# Nanobody mutations against a Limimaricola acyl carrier protein

Target, acyl carrier protein from Limimaricola: MSSGEPFEALTLKTSELAHLMDKAETTRRRAIAERVADWDEENFADDPVATEQIGGSIERIEVALDDLFLMRAAYVFDGRRDEVSVPVSDLVDLLMETDFN

Starting nanobody, numbered sequentially along the chain: QVQLVESGGGLVQAGGSLRLSCAASGIISGYALLGWYRQAPGKERELVAGITIRGGRAYYADSVKGRFTISRDNAKNTVYLQMNSLKPEDTAVYYCAAFDRGGDFTPYWGQGTQVTVSS

Co-folded model of the target and the binder:
Amino acid sequence: MSSGEPFEALTLKTSELAHLMDKAETTRRRAIAERVADWDEENFADDPVATEQIGGSIERIEVALDDLFLMRAAYVFDGRRDEVSVPVSDLVDLLMETDFN
Amino acid sequence: QVQLVESGGGLVQAGGSLRLSCAASGIISGYALLGWYRQAPGKERELVAGITIRGGRAYYADSVKGRFTISRDNAKNTVYLQMNSLKPEDTAVYYCAAFDRGGDFTPYWGQGTQVTVSS
Repeated sequence: MSSGEPFEALTLKTSELAHLMDKAETTRRRAIAERVADWDEENFADDPVATEQIGGSIERIEVALDDLFLMRAAYVFDGRRDEVSVPVSDLVDLLMETDFN
Repeated sequence: QVQLVESGGGLVQAGGSLRLSCAASGIISGYALLGWYRQAPGKERELVAGITIRGGRAYYADSVKGRFTISRDNAKNTVYLQMNSLKPEDTAVYYCAAFDRGGDFTPYWGQGTQVTVSS
């Protein structure tokens, strides 16, 4: 598909999008597990700034997990459509981890 | 058990406005999102607008962008759908839906409220 001026959306098979969302969910859950493990390994109890920073980082990833629910509801719900048009900005958000400080 | 109570539907002239409300029982932080779906006769139920509970990120179907606004009031366990510049094509039963964070994408549904837009 060659297009120099898209309307910022791509048409995808619903199954392909669901697979990308499954991978994104796995990545986000792994990122949470890594932060929990880091917290368990350190004596951060004496550092309230570090404690708040780790908690805030986990919360941002949980927000991103909620965003995945929204995308699934918007684009994949009940599987009735074989193809779906997805804004490129949503696909970038799905595949990029830039929101996980 | 989750209960969703919808209000605000009715009959309105084209170009008019309505505001739908959905009050959710229980602790709203247990849901990933609340949304509004609609179903017109002979058509599939479609997501009109949704909002994530933690981050407040909103989604709008292309057909309603710029005319509808979803918002939340977490203190009242309520989401709202402000519908402006209504068209006859917006005529449908509007359903509130709530998605549990650990769920399998089987939402809890409200009873539905009729919105009828006359020409």

All structures and binding effects described here were computed rather than measured, so however plausible, they remain predictions.

## The CDR3 loop

Trial 1 introduced F105W in CDR3, where the phenylalanine lay against target F69 and R72. Predicted affinity fell. The variant had no reliable placement on the target, possibly because the larger indole did not fit the available space.

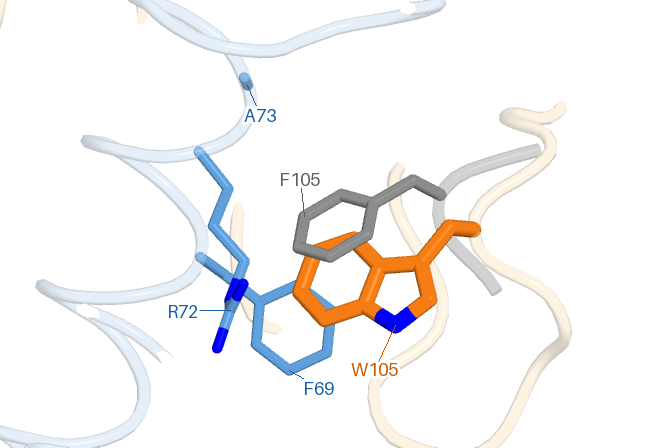
F105W laid onto the earlier design's pose near target F69, R72 and A73, with the old side chain gray, the new one orange and target residues blue. These views use one predicted model apiece and draw its polar contacts as dashes; only those that persist from model to model count as bonds in the text.

Trial 2 made G102S at a CDR3 glycine with no consistent target contact. Predicted binding hardly changed, and the starting sequence remained the working design. The serine grazed target F69, while binder E44 came near the like-charged target D78.

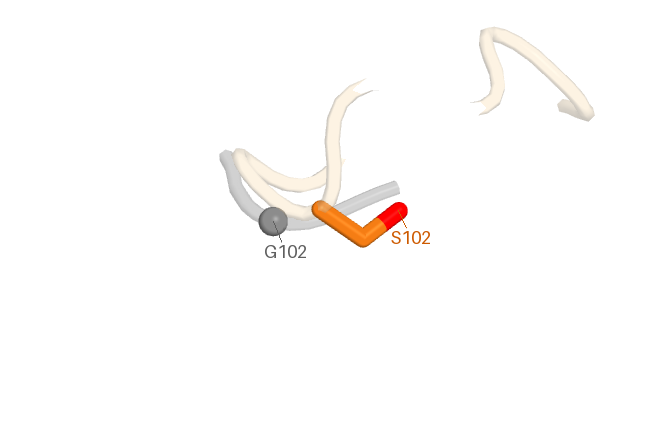
G102S, with no target residue close enough to be drawn.

## CDR2 and the acidic helix

In trial 3, T52R replaced a CDR2 threonine that rested on target D66 and L70. The mutation was expected to reduce affinity greatly, and no dependable pose emerged. Although arginine complements aspartate in charge, it was probably too long for this site.

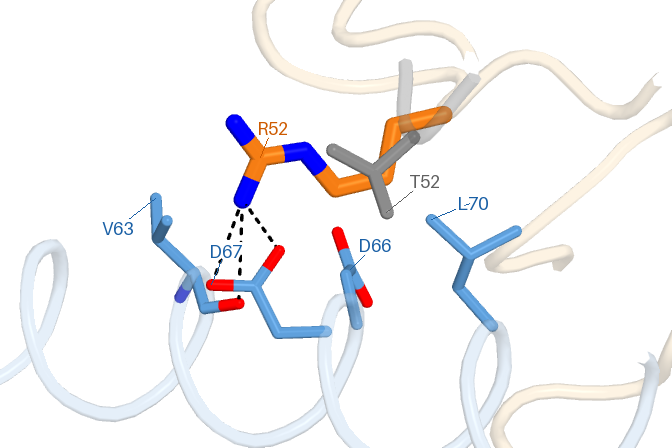
T52R with target V63, D66, D67 and L70.

Trial 4 tested I51L, at an isoleucine that only brushed target L70. The variant was about level with the working design by the score. Leucine made no lasting contact and binder R57 stopped packing against target D67, but neither loss appeared to matter much.

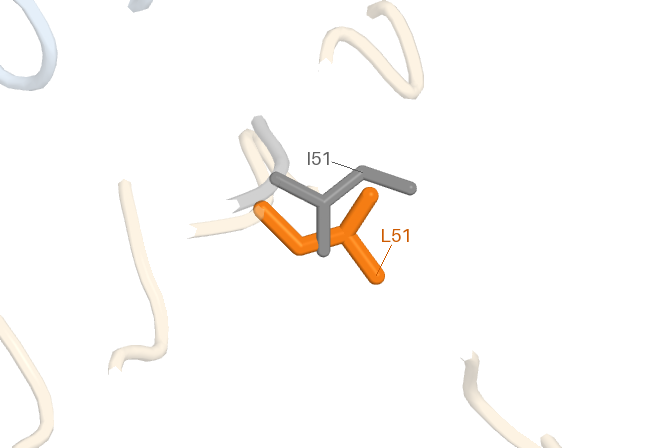
I51L, with no target residue near enough to be shown.

Trial 5, R54Y, exchanged an arginine that lay against target E62 and V63 and formed a salt bridge with E62. This was predicted to diminish binding. The complex became uncertain, suggesting that an aromatic ring could not substitute for the charge pair.

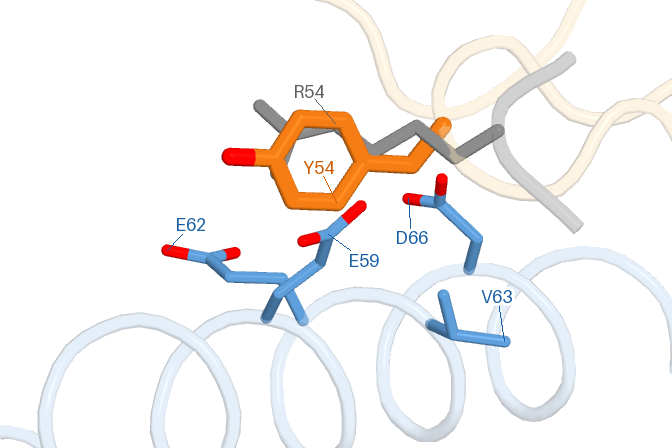
R54Y with target E59, E62, V63 and D66.

Trial 6 replaced the same arginine with serine, R54S. Predicted affinity fell sharply, again without a trustworthy pose. Both substitutions removed the positive charge, and serine also gave up the reach needed for packing, which may explain its larger penalty.

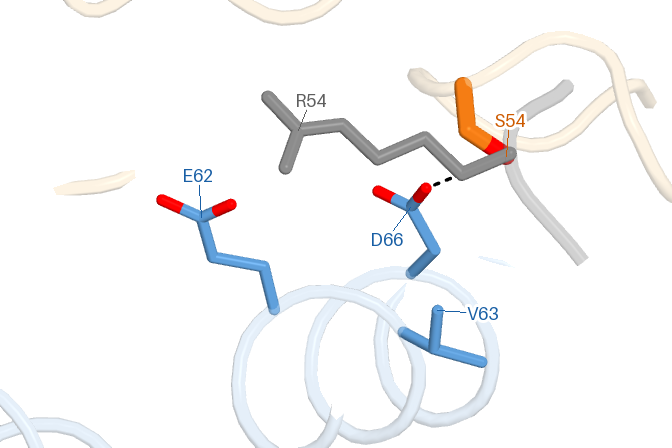
R54S with target E62, V63 and D66.

In trial 7, R57Y removed an arginine that contacted target D67 and L70 and formed salt bridges with target D67, D90 and D93. It was expected to hurt considerably. No well-defined complex was obtained, plausibly because neutral tyrosine left this acidic cluster without a countercharge.

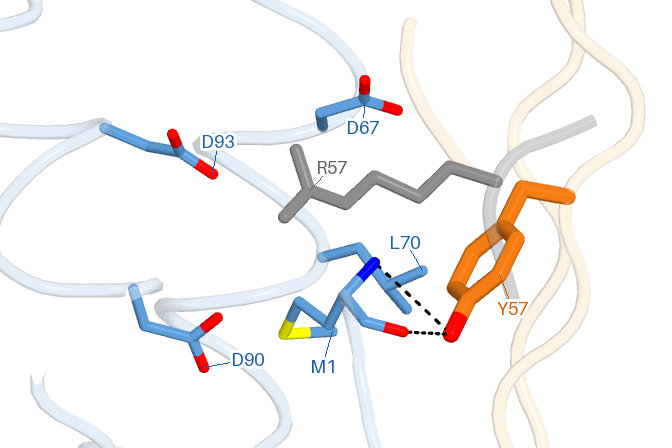
R57Y with target M1, D67, L70, D90 and D93.

## Around target F69 and L70

Trial 8 placed A32K in CDR1, where the alanine sat against target F69. The variant was inferior by the score and could not be positioned with confidence. A long, charged side chain probably suited this close, nonpolar contact poorly.

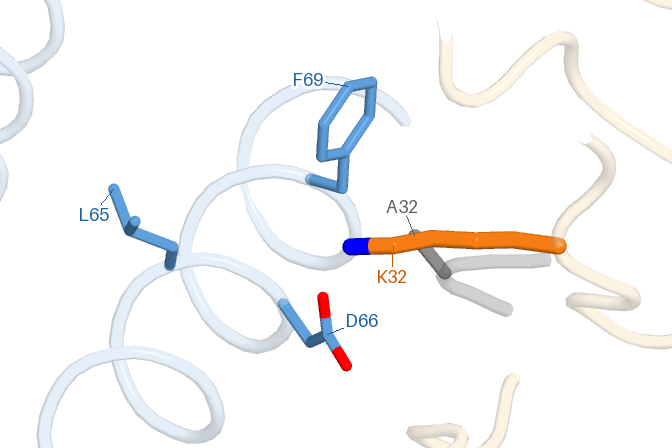
A32K laid onto the earlier design's pose, with target L65, D66 and F69.

Trial 9, F105V, altered the phenylalanine that contacted target F69 and R72. It was predicted to diminish binding. Valine lost both contacts and only skimmed target F77. Elsewhere, binder R101 gained a backbone hydrogen bond with target R29, and binder R57 lost its packing on target D67. With tryptophan also disfavored, the site seemed to suit a side chain of phenylalanine's size.

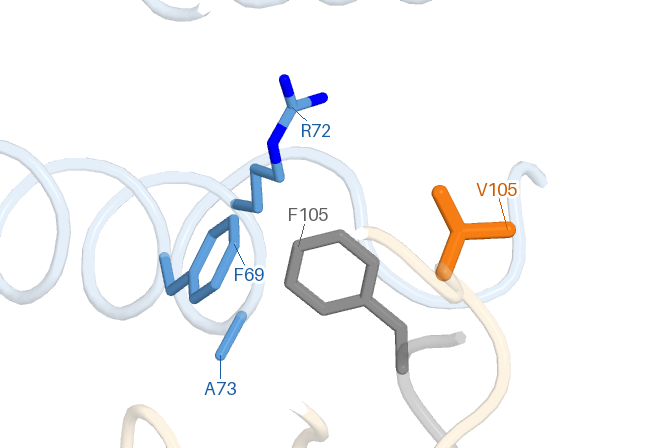
F105V with target F69, R72 and A73.

Trial 10 made A58T in CDR2, at an alanine in marginal contact with target L70. Predicted affinity rose, and the variant became the working design. Threonine touched L70 just as lightly, so local contacts did not explain the gain. Binder R101 acquired a backbone hydrogen bond with target R29, but that bond had also appeared with the disfavored F105V.

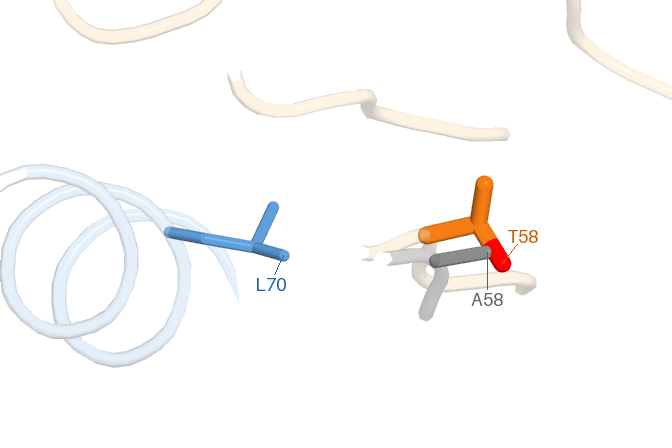
A58T with target L70.

## CDR3 and the neighboring framework

In trial 11, P107F replaced a CDR3 proline that lay against target F77. This was expected to reduce affinity substantially, and the pose became unreliable. The bulky ring may have crowded the interface, or the loop may have depended on proline's rigidity.

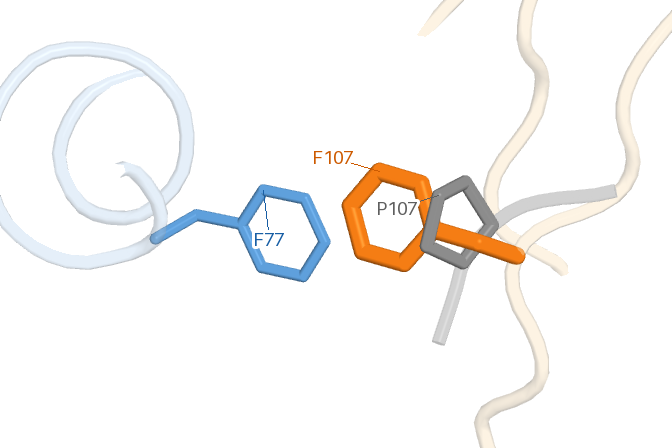
P107F laid onto the earlier design's pose, with target F77.

Trial 12 reversed a charge with R101E. The arginine had formed a salt bridge with target D66 and a backbone hydrogen bond with target R29. The mutation was predicted to boost binding and joined A58T in the working design. Glutamate formed a salt bridge with R29 and packed against target F69, probably benefiting from turning a potential repulsion with R29 into an attraction.

Contacts also changed elsewhere. Binder E44 gained a salt bridge and binder R45 a backbone hydrogen bond, both with target R81, and binder T52 hydrogen-bonded to target D66. Binder A32, R57 and P107 lost their packing against target D66, L70 and F77, respectively.

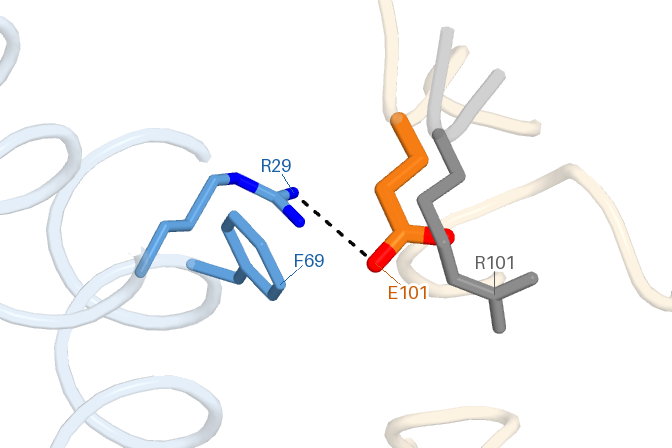
R101E with target R29 and F69, the old binder laid onto the new pose.

Trial 13 introduced D104G at a CDR3 aspartate with no persistent target contact. The variant was far inferior by the score. Glycine made a backbone hydrogen bond with target R72, but the pose shifted. Binder Y31 met target R29 and L65, binder Y37 moved from target F77 to V76, and the binder's A32 and R45 lost their contacts with target F69 and R81. The aspartate may have supported a loop shape that flexible glycine could not maintain.

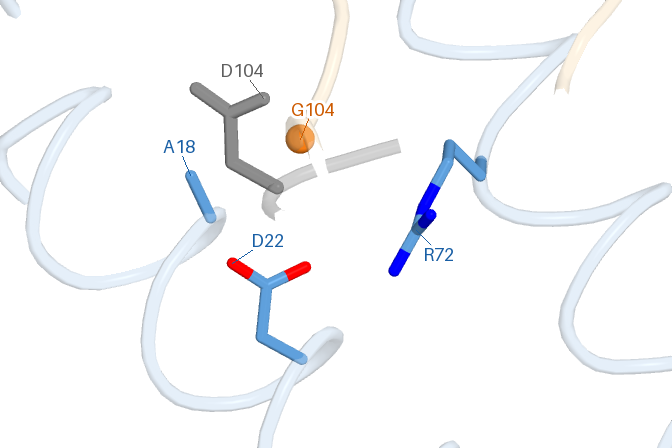
D104G with target A18, D22 and R72, the old binder laid onto the new pose.

## The helix face from E62 to A74

Trial 14 tested G55L in CDR2, where the glycine made a backbone hydrogen bond with target D66. The mutation was expected to enhance affinity and was carried into the working design. Leucine kept that bond and added packing against target E62, V63 and D66. Covering this stretch of helix apparently outweighed the loss of a salt bridge between binder R54 and target D66.

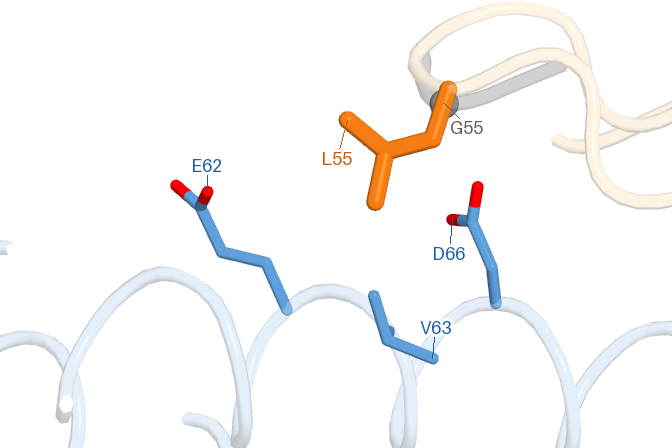
G55L with target E62, V63 and D66.

In trial 15, T52H replaced the threonine that now hydrogen-bonded to target D66 while contacting both D66 and L70. Predicted affinity fell steeply, with no credible pose. Histidine, like arginine, is larger than threonine, so both results pointed to a tight space.

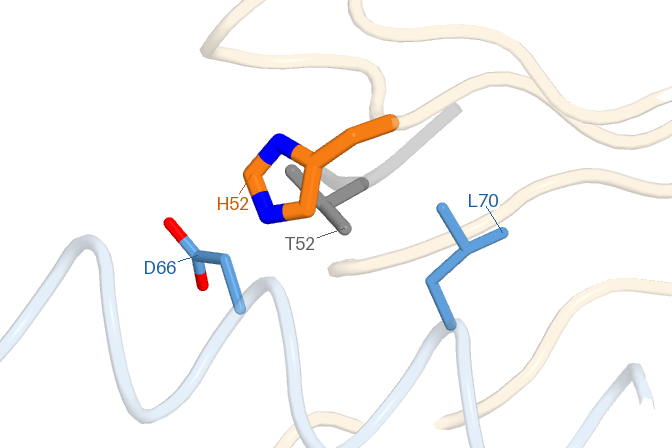
T52H with target D66 and L70.

Trial 16 made L33I at a CDR1 leucine that rested against target F69, L70 and A73. Predicted binding was essentially unchanged, and the working design kept leucine. Isoleucine retained F69 and L70 but lost A73, suggesting that either hydrophobic isomer could cover the main patch.

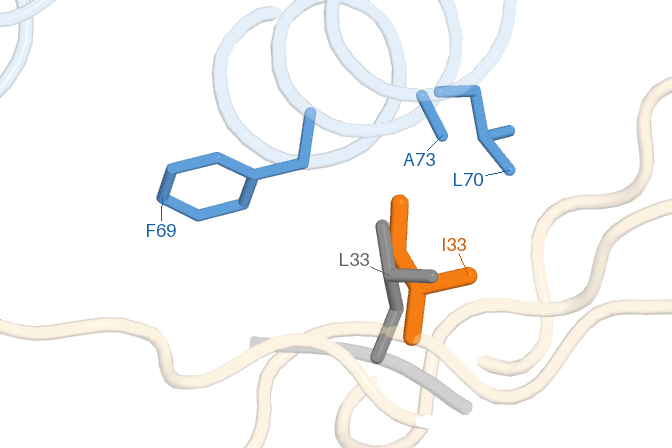
L33I with target F69, L70 and A73.

Trial 17, Y59I, exchanged a CDR2 tyrosine that lay across target L70 and A74. It was expected to hurt markedly. Isoleucine reached only L70, and the pose shifted. Binder Y37 moved from target F77 to V76, and binder R57 and F99 picked up target L70 and R72, respectively. Binder R45 lost its bond with target R81, and binder L47 left target A73. The broad ring had probably helped hold the nanobody in register along the helix.

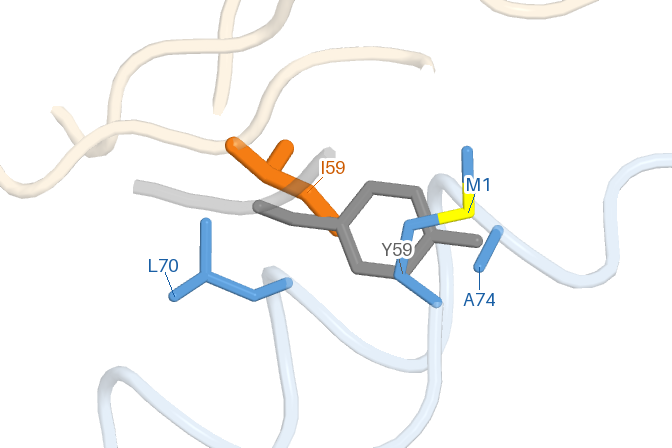
Y59I with target M1, L70 and A74.

## The interface as a whole

The best design combined G55L, A58T and R101E. It was far superior to the start by the score, although its modelled interface was only moderately confident.

Final nanobody: QVQLVESGGGLVQAGGSLRLSCAASGIISGYALLGWYRQAPGKERELVAGITIRLGRTYYADSVKGRFTISRDNAKNTVYLQMNSLKPEDTAVYYCAAFDEGGDFTPYWGQGTQVTVSS

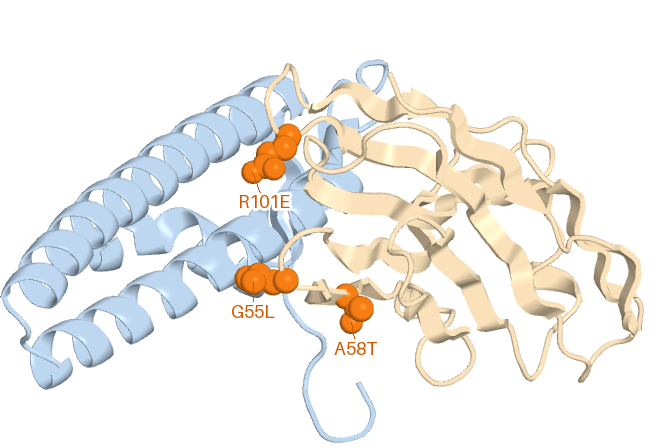
The final complex, with the target pale blue, the binder pale orange and side chains that differ from the start as orange spheres.

The predictions favored a binder that matched local charges along the target helix from E62 to F77. Binder R54 and R57 supplied positive charges for target E62 and D67, whereas position 101 did better with glutamate facing target R29. Leucine at binder position 55 added packing beside these charge pairs, and threonine was preferred at 58 for reasons the contacts left unclear.

The nonpolar surface of target F69, L70, A73 and A74 favored closely fitted binder residues: a small alanine at 32, leucine or isoleucine at 33, tyrosine at 59 and phenylalanine at 105. A compact threonine at binder position 52 suited target D66 and L70. Binder Y37, L47, F99 and W109 extended the packing over target A73, A74 and F77, though they were never varied.

The changes to avoid, by these predictions, were larger side chains at binder positions 32, 52 and 107, neutral replacements for R54 or R57, a larger or smaller residue at 105, loss of the ring at 59, and glycine at 104.